Designing a minibinder against a Triticeae GDSL esterase/lipase

A phenylalanine on a helix is the landmark of this site on a GDSL esterase/lipase from Triticeae. The site also takes in a largely nonpolar beta strand and the surrounding loops. All structures and binding effects here are computed predictions, and none has been measured.

Target sequence: MGARKLAIVNVGLIGCMPPPYRYECDQSLNDNATSFDAALKPLMAGLASKMSGLSYSIGDFYGFTTAVFANPSNYGLVNTRDSCSEWGYPDWTYCYNPDAYWFWDPEFMTDRAAKLTAAAFYYGPPQFTFPITFKALLEKK

Starting binder, 64 residues: DDDDDDVLIIIFIAYPIEDNKFRLRVIIIHIDDDGIDIEVYDETVDPDDLSVELPFELIAAVLS

In silico complex, binder last:
């Protein structure tokens, strides 16, 4: 009876947001994110057991971003610490190549980062979704 | 009609704000035969309130 397919994106590395928020990652903020994210799996397993016909997939944005930040060059990225778009006297400045940046600005990711994330949840590898990929979720009958 | 192809996407975005508090943004994208509908909710929460109780209530309401 209601929605049949639920895709969820968990909370990411909130402690590693770029300047002016942070110049270094704050693990206590990241621990708050992992506490929230850790509760999602039992919550969804419980809901799925009680709601006939519900299928779900949890995209591990925290885990994917962690993997990207650990080895940015594996994903074609050069900068995962700074914003491409910055306000500075007297005007906005932009990085030379936004496709090499994870952050567009302090709040938003670049188009490249969004596409990498979507591909990780849709195509895999399988460690970034649970219990199934977004592709498998959308293709369920 | 139990094979309804409604798809719901829920995106949880949190970012720190003043004095050990967080902004929790919940983006809900509902995709059905009529198109795409997007709802955005913002809440200011303490770290202890970053629990599944609030997201559970939202998920349950949307699924009902």
């Amino acid at each position: 009876m209601g929605a049949r397919k639920l895709a969820i994106v968990n909370v990411g590395l909130i402690g590693c947001m770029p300047p002016p928020y942070r110049y270094e990652c704050d693990q206590s903020l990241n621990d708050n994110a992992t506490s929230f994210d850790a509760a999602l799996k039992p919550l969804m397993a419980g809901l799925a057991s009680k709601m006939s016909g519900l299928s779900y997939s949890i995209g591990d944005f925290y885990g994917f971003t962690t993997a990207v930040f650990a080895n940015p060059s594996n994903y074609g990225l050069v900068n995962t610490r700074d914003s491409c778009s910055e306000w500075g006297y007297p005007d906005w400045t932009y990085c030379y190549n936004p496709d090499a940046y994870w952050f567009w600005d302090p709040e938003f990711m670049t188009d490249r980062a969004a596409k990498l994330t979507a591909a990780a949840f849709y195509y895999g590898p399988p460690q970034f979704t649970f219990p199934i990929t977004f592709k498998a979720l959308l293709e369920k009958k | 009609d139990d094979d309804d192809d409604d798809v719901l996407i829920i995106i949880f975005i949190a970012y720190p704000i003043e004095d050990n508090k967080f902004r929790l943004r919940v983006i809900i994208i509902h995709i059905d035969d009529d198109g795409i509908d997007i709802e955005v909710y913002d809440e200011t929460v303490d770290p202890d309130d970053l629990s599944v109780e609030l997201p559970f209530e939202l998920i349950a309401a949307v699924l009902s």

That phenylalanine is target F36. In the starting complex it touches binder F12, L50 and P55, while the binder's first strand pairs with the target strand through backbone hydrogen bonds to K5, A7 and V9. Each mutant is made from the working design, meaning the best binder so far, and its mutations carry forward only if it improves on that design.

D6->E in the binder, when compared with the starting design, produces equivalent predicted binding. This loop residue keeps its backbone hydrogen bond to target K5, adds one to A3 and forms a salt bridge with R4. Exposed salt bridges compete with water, which may be why the gain counts for little.

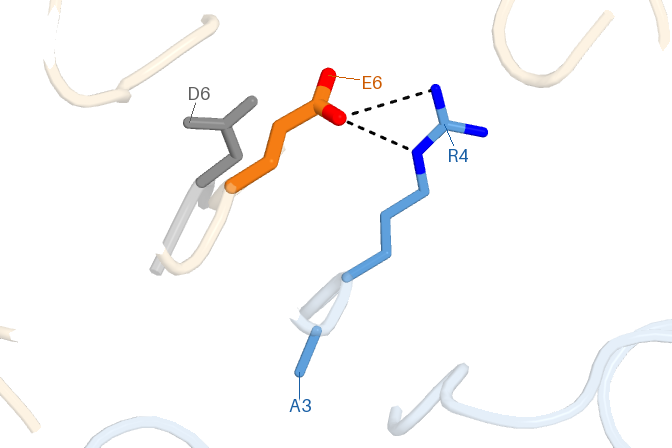
D6->E beside target A3 and R4, with the old side chain gray, the new one orange and target residues blue. Only one of the repeated predictions is pictured each time, with dashes for its possible hydrogen bonds; the text goes by what most predictions agree on, which may be fewer bonds.

Flagging D2->E/D3->N: probably looser than the working design, as modelled. In the binder's acidic tail, position 2 has no lasting contact either way, and position 3 loses only a glancing touch on target K141. A few contacts even appear elsewhere, so the result has no clear structural explanation.

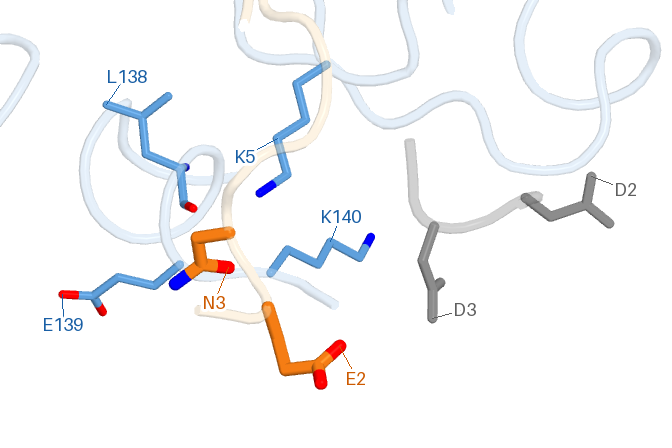
D2->E/D3->N with target K5, L138, E139 and K140, the old binder overlaid on the new pose.

L54->K is predicted to be an improvement. On the binder's helix, leucine made no lasting contact, whereas lysine rests against target F36, plausibly through its long hydrocarbon stem. Binder L58 also reaches F36, binder P47 meets target L29, and binder Y15 meets target E107. The benefit may come from this broader fit, and K54 joins the working design.

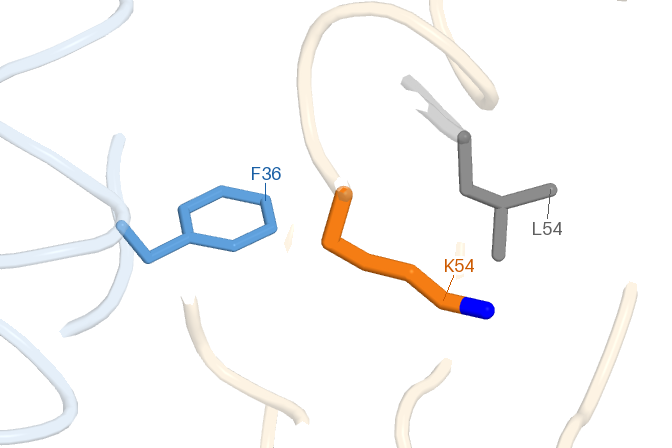
L54->K beside target F36.

F22->M/L50->R, compared with the working design, produces looser predicted binding. Methionine on the second strand still touches target I14 and L29, but arginine at loop position 50 gives up target N32. Binder K54 and L58 also leave target F36. A charged group may suit this loop poorly, though neither mutation is tested alone.

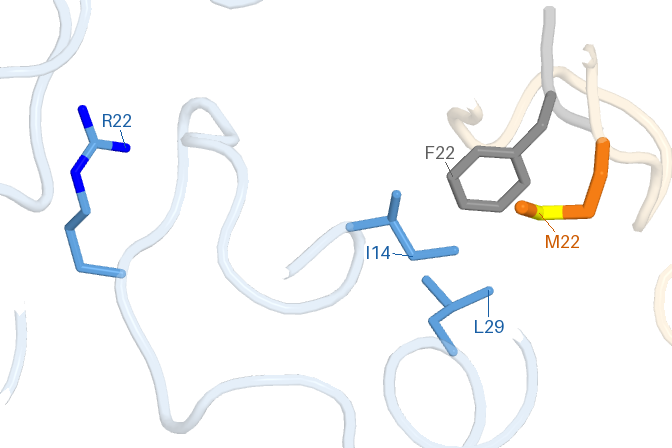
F22->M with target I14, R22 and L29.

Flagging L8->T/L63->D: expected to bind more loosely than the working design. Threonine preserves the strand pairing and the contact with target L6, while aspartate at the helix end trades a light touch on target L47 for a salt bridge with R4. Binder I10 loses target L6 and binder L50 loses target N32, so lost packing may outweigh the new charge pair.

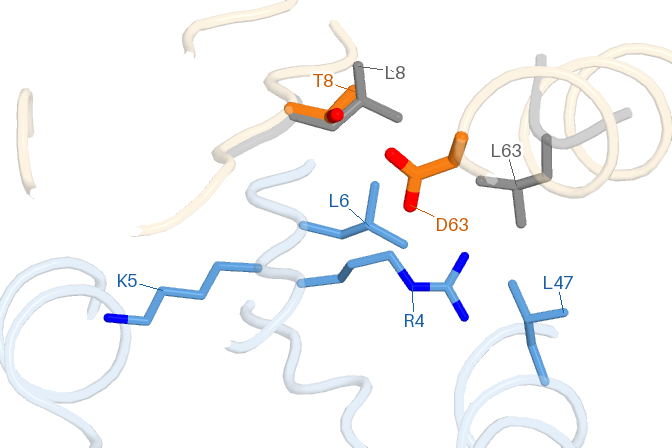
L8->T/L63->D with target R4, K5, L6 and L47.

L50->V is likely a setback, according to the prediction. The shorter, branched side chain touches target F36 instead of N32. Nearby, binder P47 loses both its packing against target L29 and its backbone hydrogen bond to N32, which suggests that leucine helps seat this loop on the target helix.

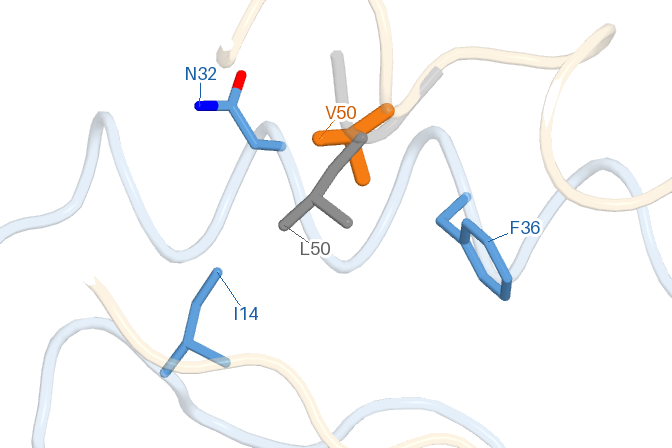
L50->V with target I14, N32 and F36.

I10->Q/K54->V, set against the working design, produces much looser predicted binding. Glutamine keeps the backbone bonds to target A7 and V9 but no longer packs against L6. Valine still touches target F36, although binder L58 lets go of it. A polar side chain in the nonpolar strand interface is a plausible cost, but the two effects cannot be separated.

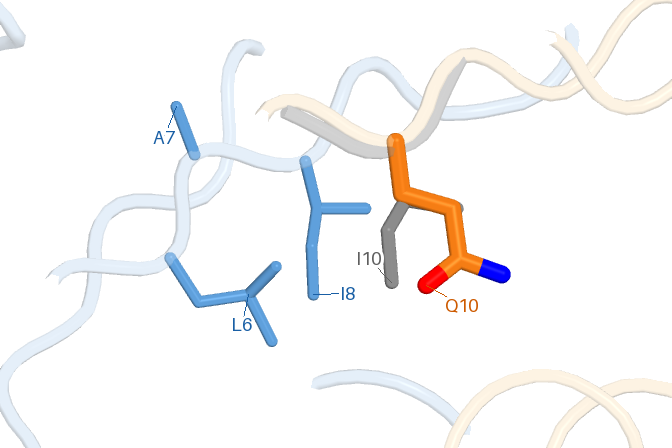
I10->Q with target L6, A7 and I8.

Flagging F12->W: predicted to be far looser than the working design. This first-strand position keeps its contact with target F36 and its backbone bond to V9, but exchanges I8 for V11. Binder P47 and L58 lose their packing on the target helix. The larger ring probably fits poorly between the target's strand and helix.

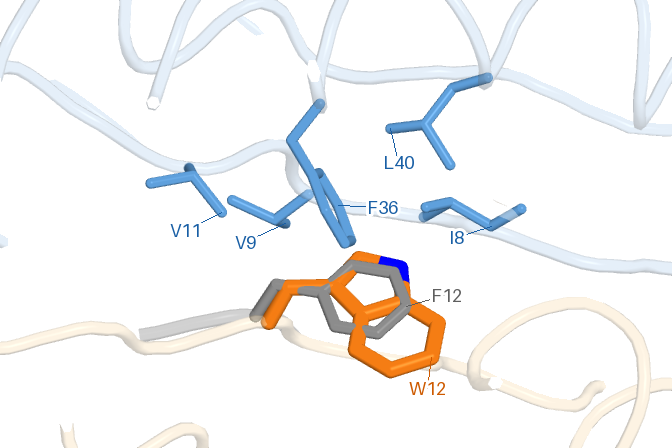
F12->W among target I8, V9, V11, F36 and L40.

D3->I is a predicted setback. The tail aspartate only grazed target G2 and A3, whereas isoleucine lies against R4. The contacts do not explain the loss, although removing negative charge near the target's basic N-terminal stretch could contribute.

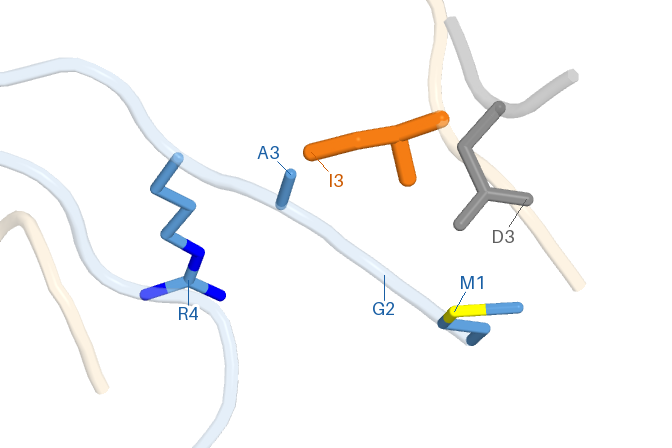
D3->I with target M1, G2, A3 and R4.

P16->Y/L58->I, compared with the working design, produces much looser modelled binding. Proline on the first strand lay against target M17 and Y21, and tyrosine leaves both for E107. Isoleucine on the helix fails to hold target F36. The binder also shifts, rearranging its contacts around target K5 and L138, and either mutation could be responsible.

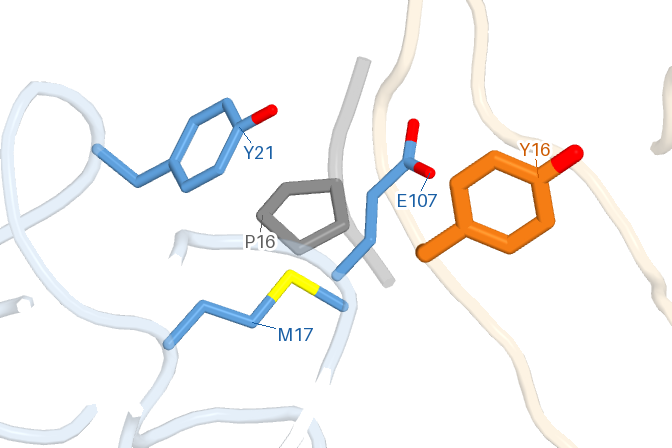
P16->Y with target M17, Y21 and E107.

Flagging I13->R/Y15->F: probably tighter than the working design, as computed. Both lie on the first strand. Isoleucine had no lasting partner, but the long arginine donates a hydrogen bond to the backbone of target E107. Phenylalanine packs against E107 as tyrosine did. The new bond is a plausible source of the gain, though it is not isolated, and both mutations carry forward.

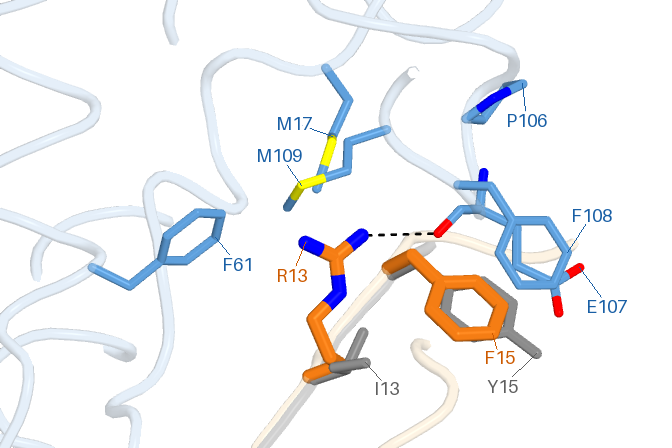
I13->R/Y15->F with target M17, F61 and P106 through M109.

F12->H/D48->V is predicted to be a large setback. Histidine retains target F36 and adds a hydrogen bond to the backbone of V9, but loses I8, as tryptophan did. Valine in the loop drops a faint contact with target N32, and binder P47 and K54 disengage from the target helix. Position 12 seems to need phenylalanine's size and nonpolar character, though valine may share the blame.

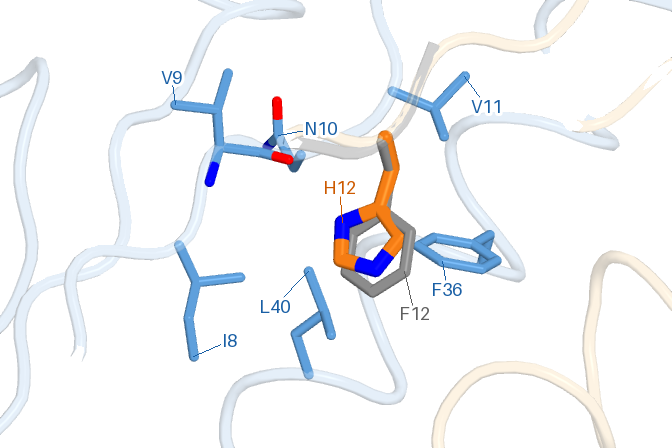
F12->H with target I8 through V11, F36 and L40.

D1->E, when compared with the working design, produces equivalent predicted binding. Neither residue holds on to the target from the tip of the tail, and the charge is unchanged. The working design keeps D1.

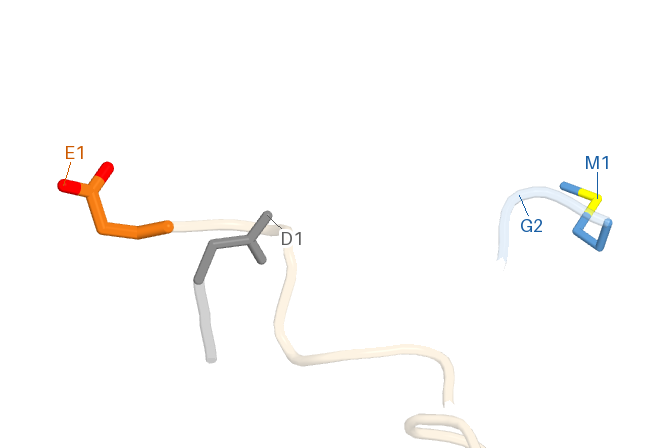
D1->E near target M1 and G2.

Flagging L63->V: expected to be looser than the working design. Leucine at the helix end brushed target L47, and valine brushes L6 and M51 instead. Farther off, binder P16 moves from target M17 to L29, and binder P47 loses target L29 and N32. The cost may therefore lie in how the whole binder sits.

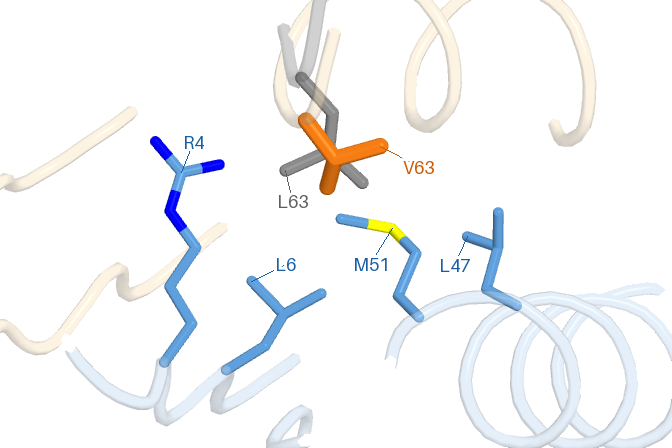
L63->V with target R4, L6, L47 and M51.

D2->Y is likely a wash in the prediction. The aromatic ring finds no lasting partner, just as the aspartate found none. Binder L63 gains contacts with target M1 and L47 without evident benefit, and the mutation is not kept.

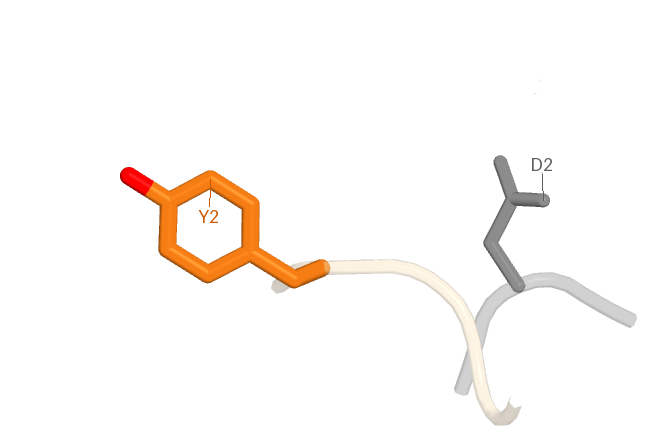
D2->Y with the old binder overlaid on the new pose and no target residue near enough to draw.

D5->Q/L63->Y, relative to the working design, produces much looser predicted binding. Glutamine in the tail turns a faint contact with target K5 into a hydrogen bond and packing, and tyrosine leaves target L47 for M51. However, binder P16 loses target M17 and binder P47 again loses target L29 and N32. These distant losses may outweigh the local gains.

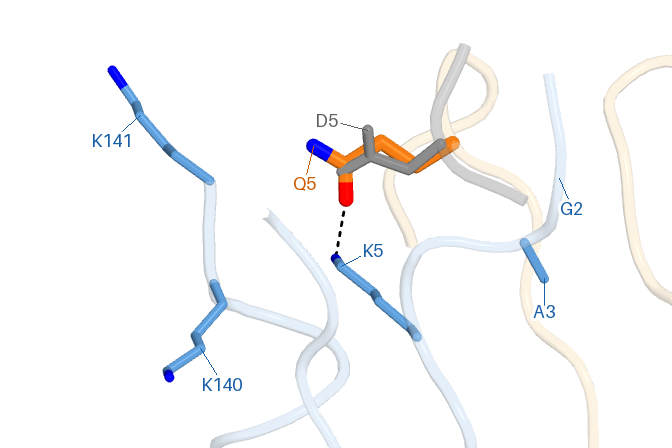
D5->Q with target G2, A3, K5, K140 and K141.

Flagging D4->N/L50->Q: modelled as far looser than the working design. Asparagine gains only a slight touch on target R4, while glutamine loses leucine's contacts with target N32 and F36. Binder P47 comes away too. Together with the arginine and valine mutants, this suggests that position 50 needs both leucine's reach and its nonpolar surface, although the lost tail charge may also matter.

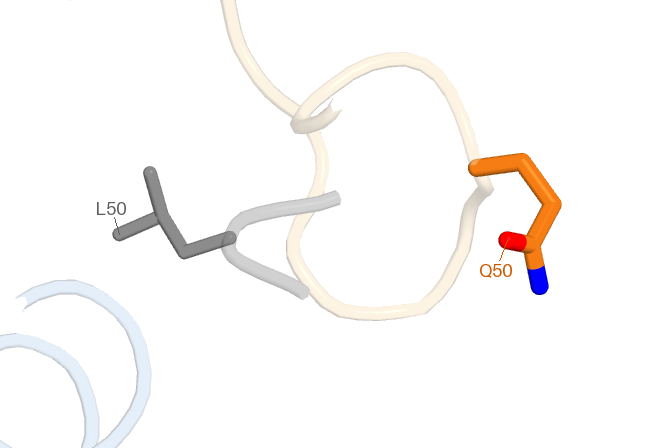
L50->Q with the old binder overlaid on the new pose and no target residue within drawing range.

F22->Y/D48->W is a likely setback by prediction. Tyrosine keeps target I14 and L29 and adds a hydrogen bond to N32, while tryptophan loses the aspartate's faint contact with that residue. Binder P47 loses target L29 and N32. The new hydroxyl might compete for N32, but the same loss occurs in mutants without it, so the cause is uncertain.

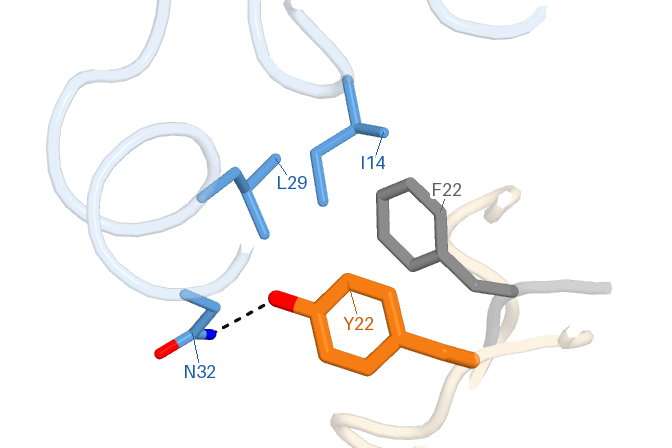
F22->Y with target I14, L29 and N32.

D6->E/Y41->R, compared with the working design, produces tighter predicted binding. Glutamate keeps the backbone bond to target K5, adds one to R4 and lies against G2 and A3, apparently extending the strand pairing. Binder I10 also gains target I8. Position 41, on the third strand, has no lasting target contact before or after. D6->E alone made no difference in the starting design, so the gain may depend on R41 or on the mutations adopted since. Both are kept.

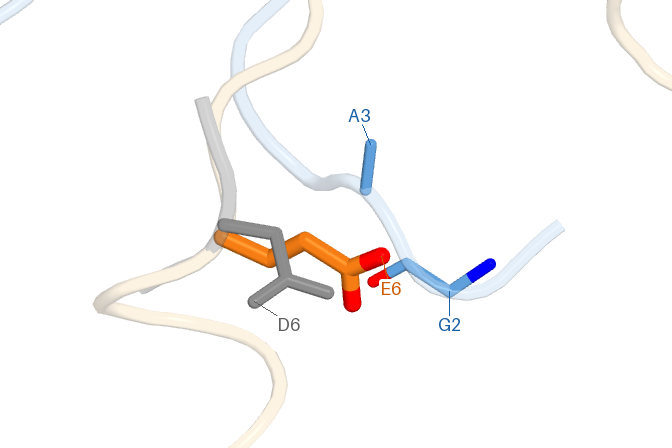
D6->E beside target G2 and A3.

The best design overall carries D6->E/I13->R/Y15->F/Y41->R/L54->K. It is predicted to bind far better than the starting design, and its interface is modelled with confidence.

Final sequence: DDDDDEVLIIIFRAFPIEDNKFRLRVIIIHIDDDGIDIEVRDETVDPDDLSVEKPFELIAAVLS

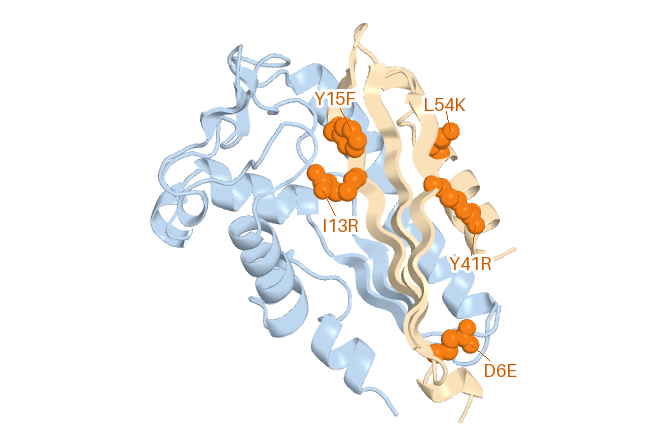
The final complex, with the target pale blue, the binder pale orange and side chains that differ from the start as orange spheres.

The predictions favor a binder that pairs its backbone with the target from R4 to V9 and lines that strand with nonpolar side chains. Binder I10 covers target L6 and I8, and binder F12 bridges target I8 and F36. Around F36, they favor leucines at binder positions 50 and 58 and lysine at 54, alongside P55. Binder P47 and F22 rest on target L29, with P47 also bonding to target N32, and binder P16 meets target M17 and Y21. Polar additions fit best at the edges, where binder R13 reaches the backbone of target E107 and binder E6 lies along the target's N-terminus, although these helped only in company with F15 and R41 respectively.

The predictions disfavor a larger or more polar ring at binder position 12, a shorter or polar residue at 50, and the tested replacements of D3 and L63. Paired mutations also argue, less directly, against a polar residue at 10, a bulky one at 16 and isoleucine at 58. A new hydrogen bond or salt bridge is not expected to pay off when existing packing on the target's strand or helix is lost with it.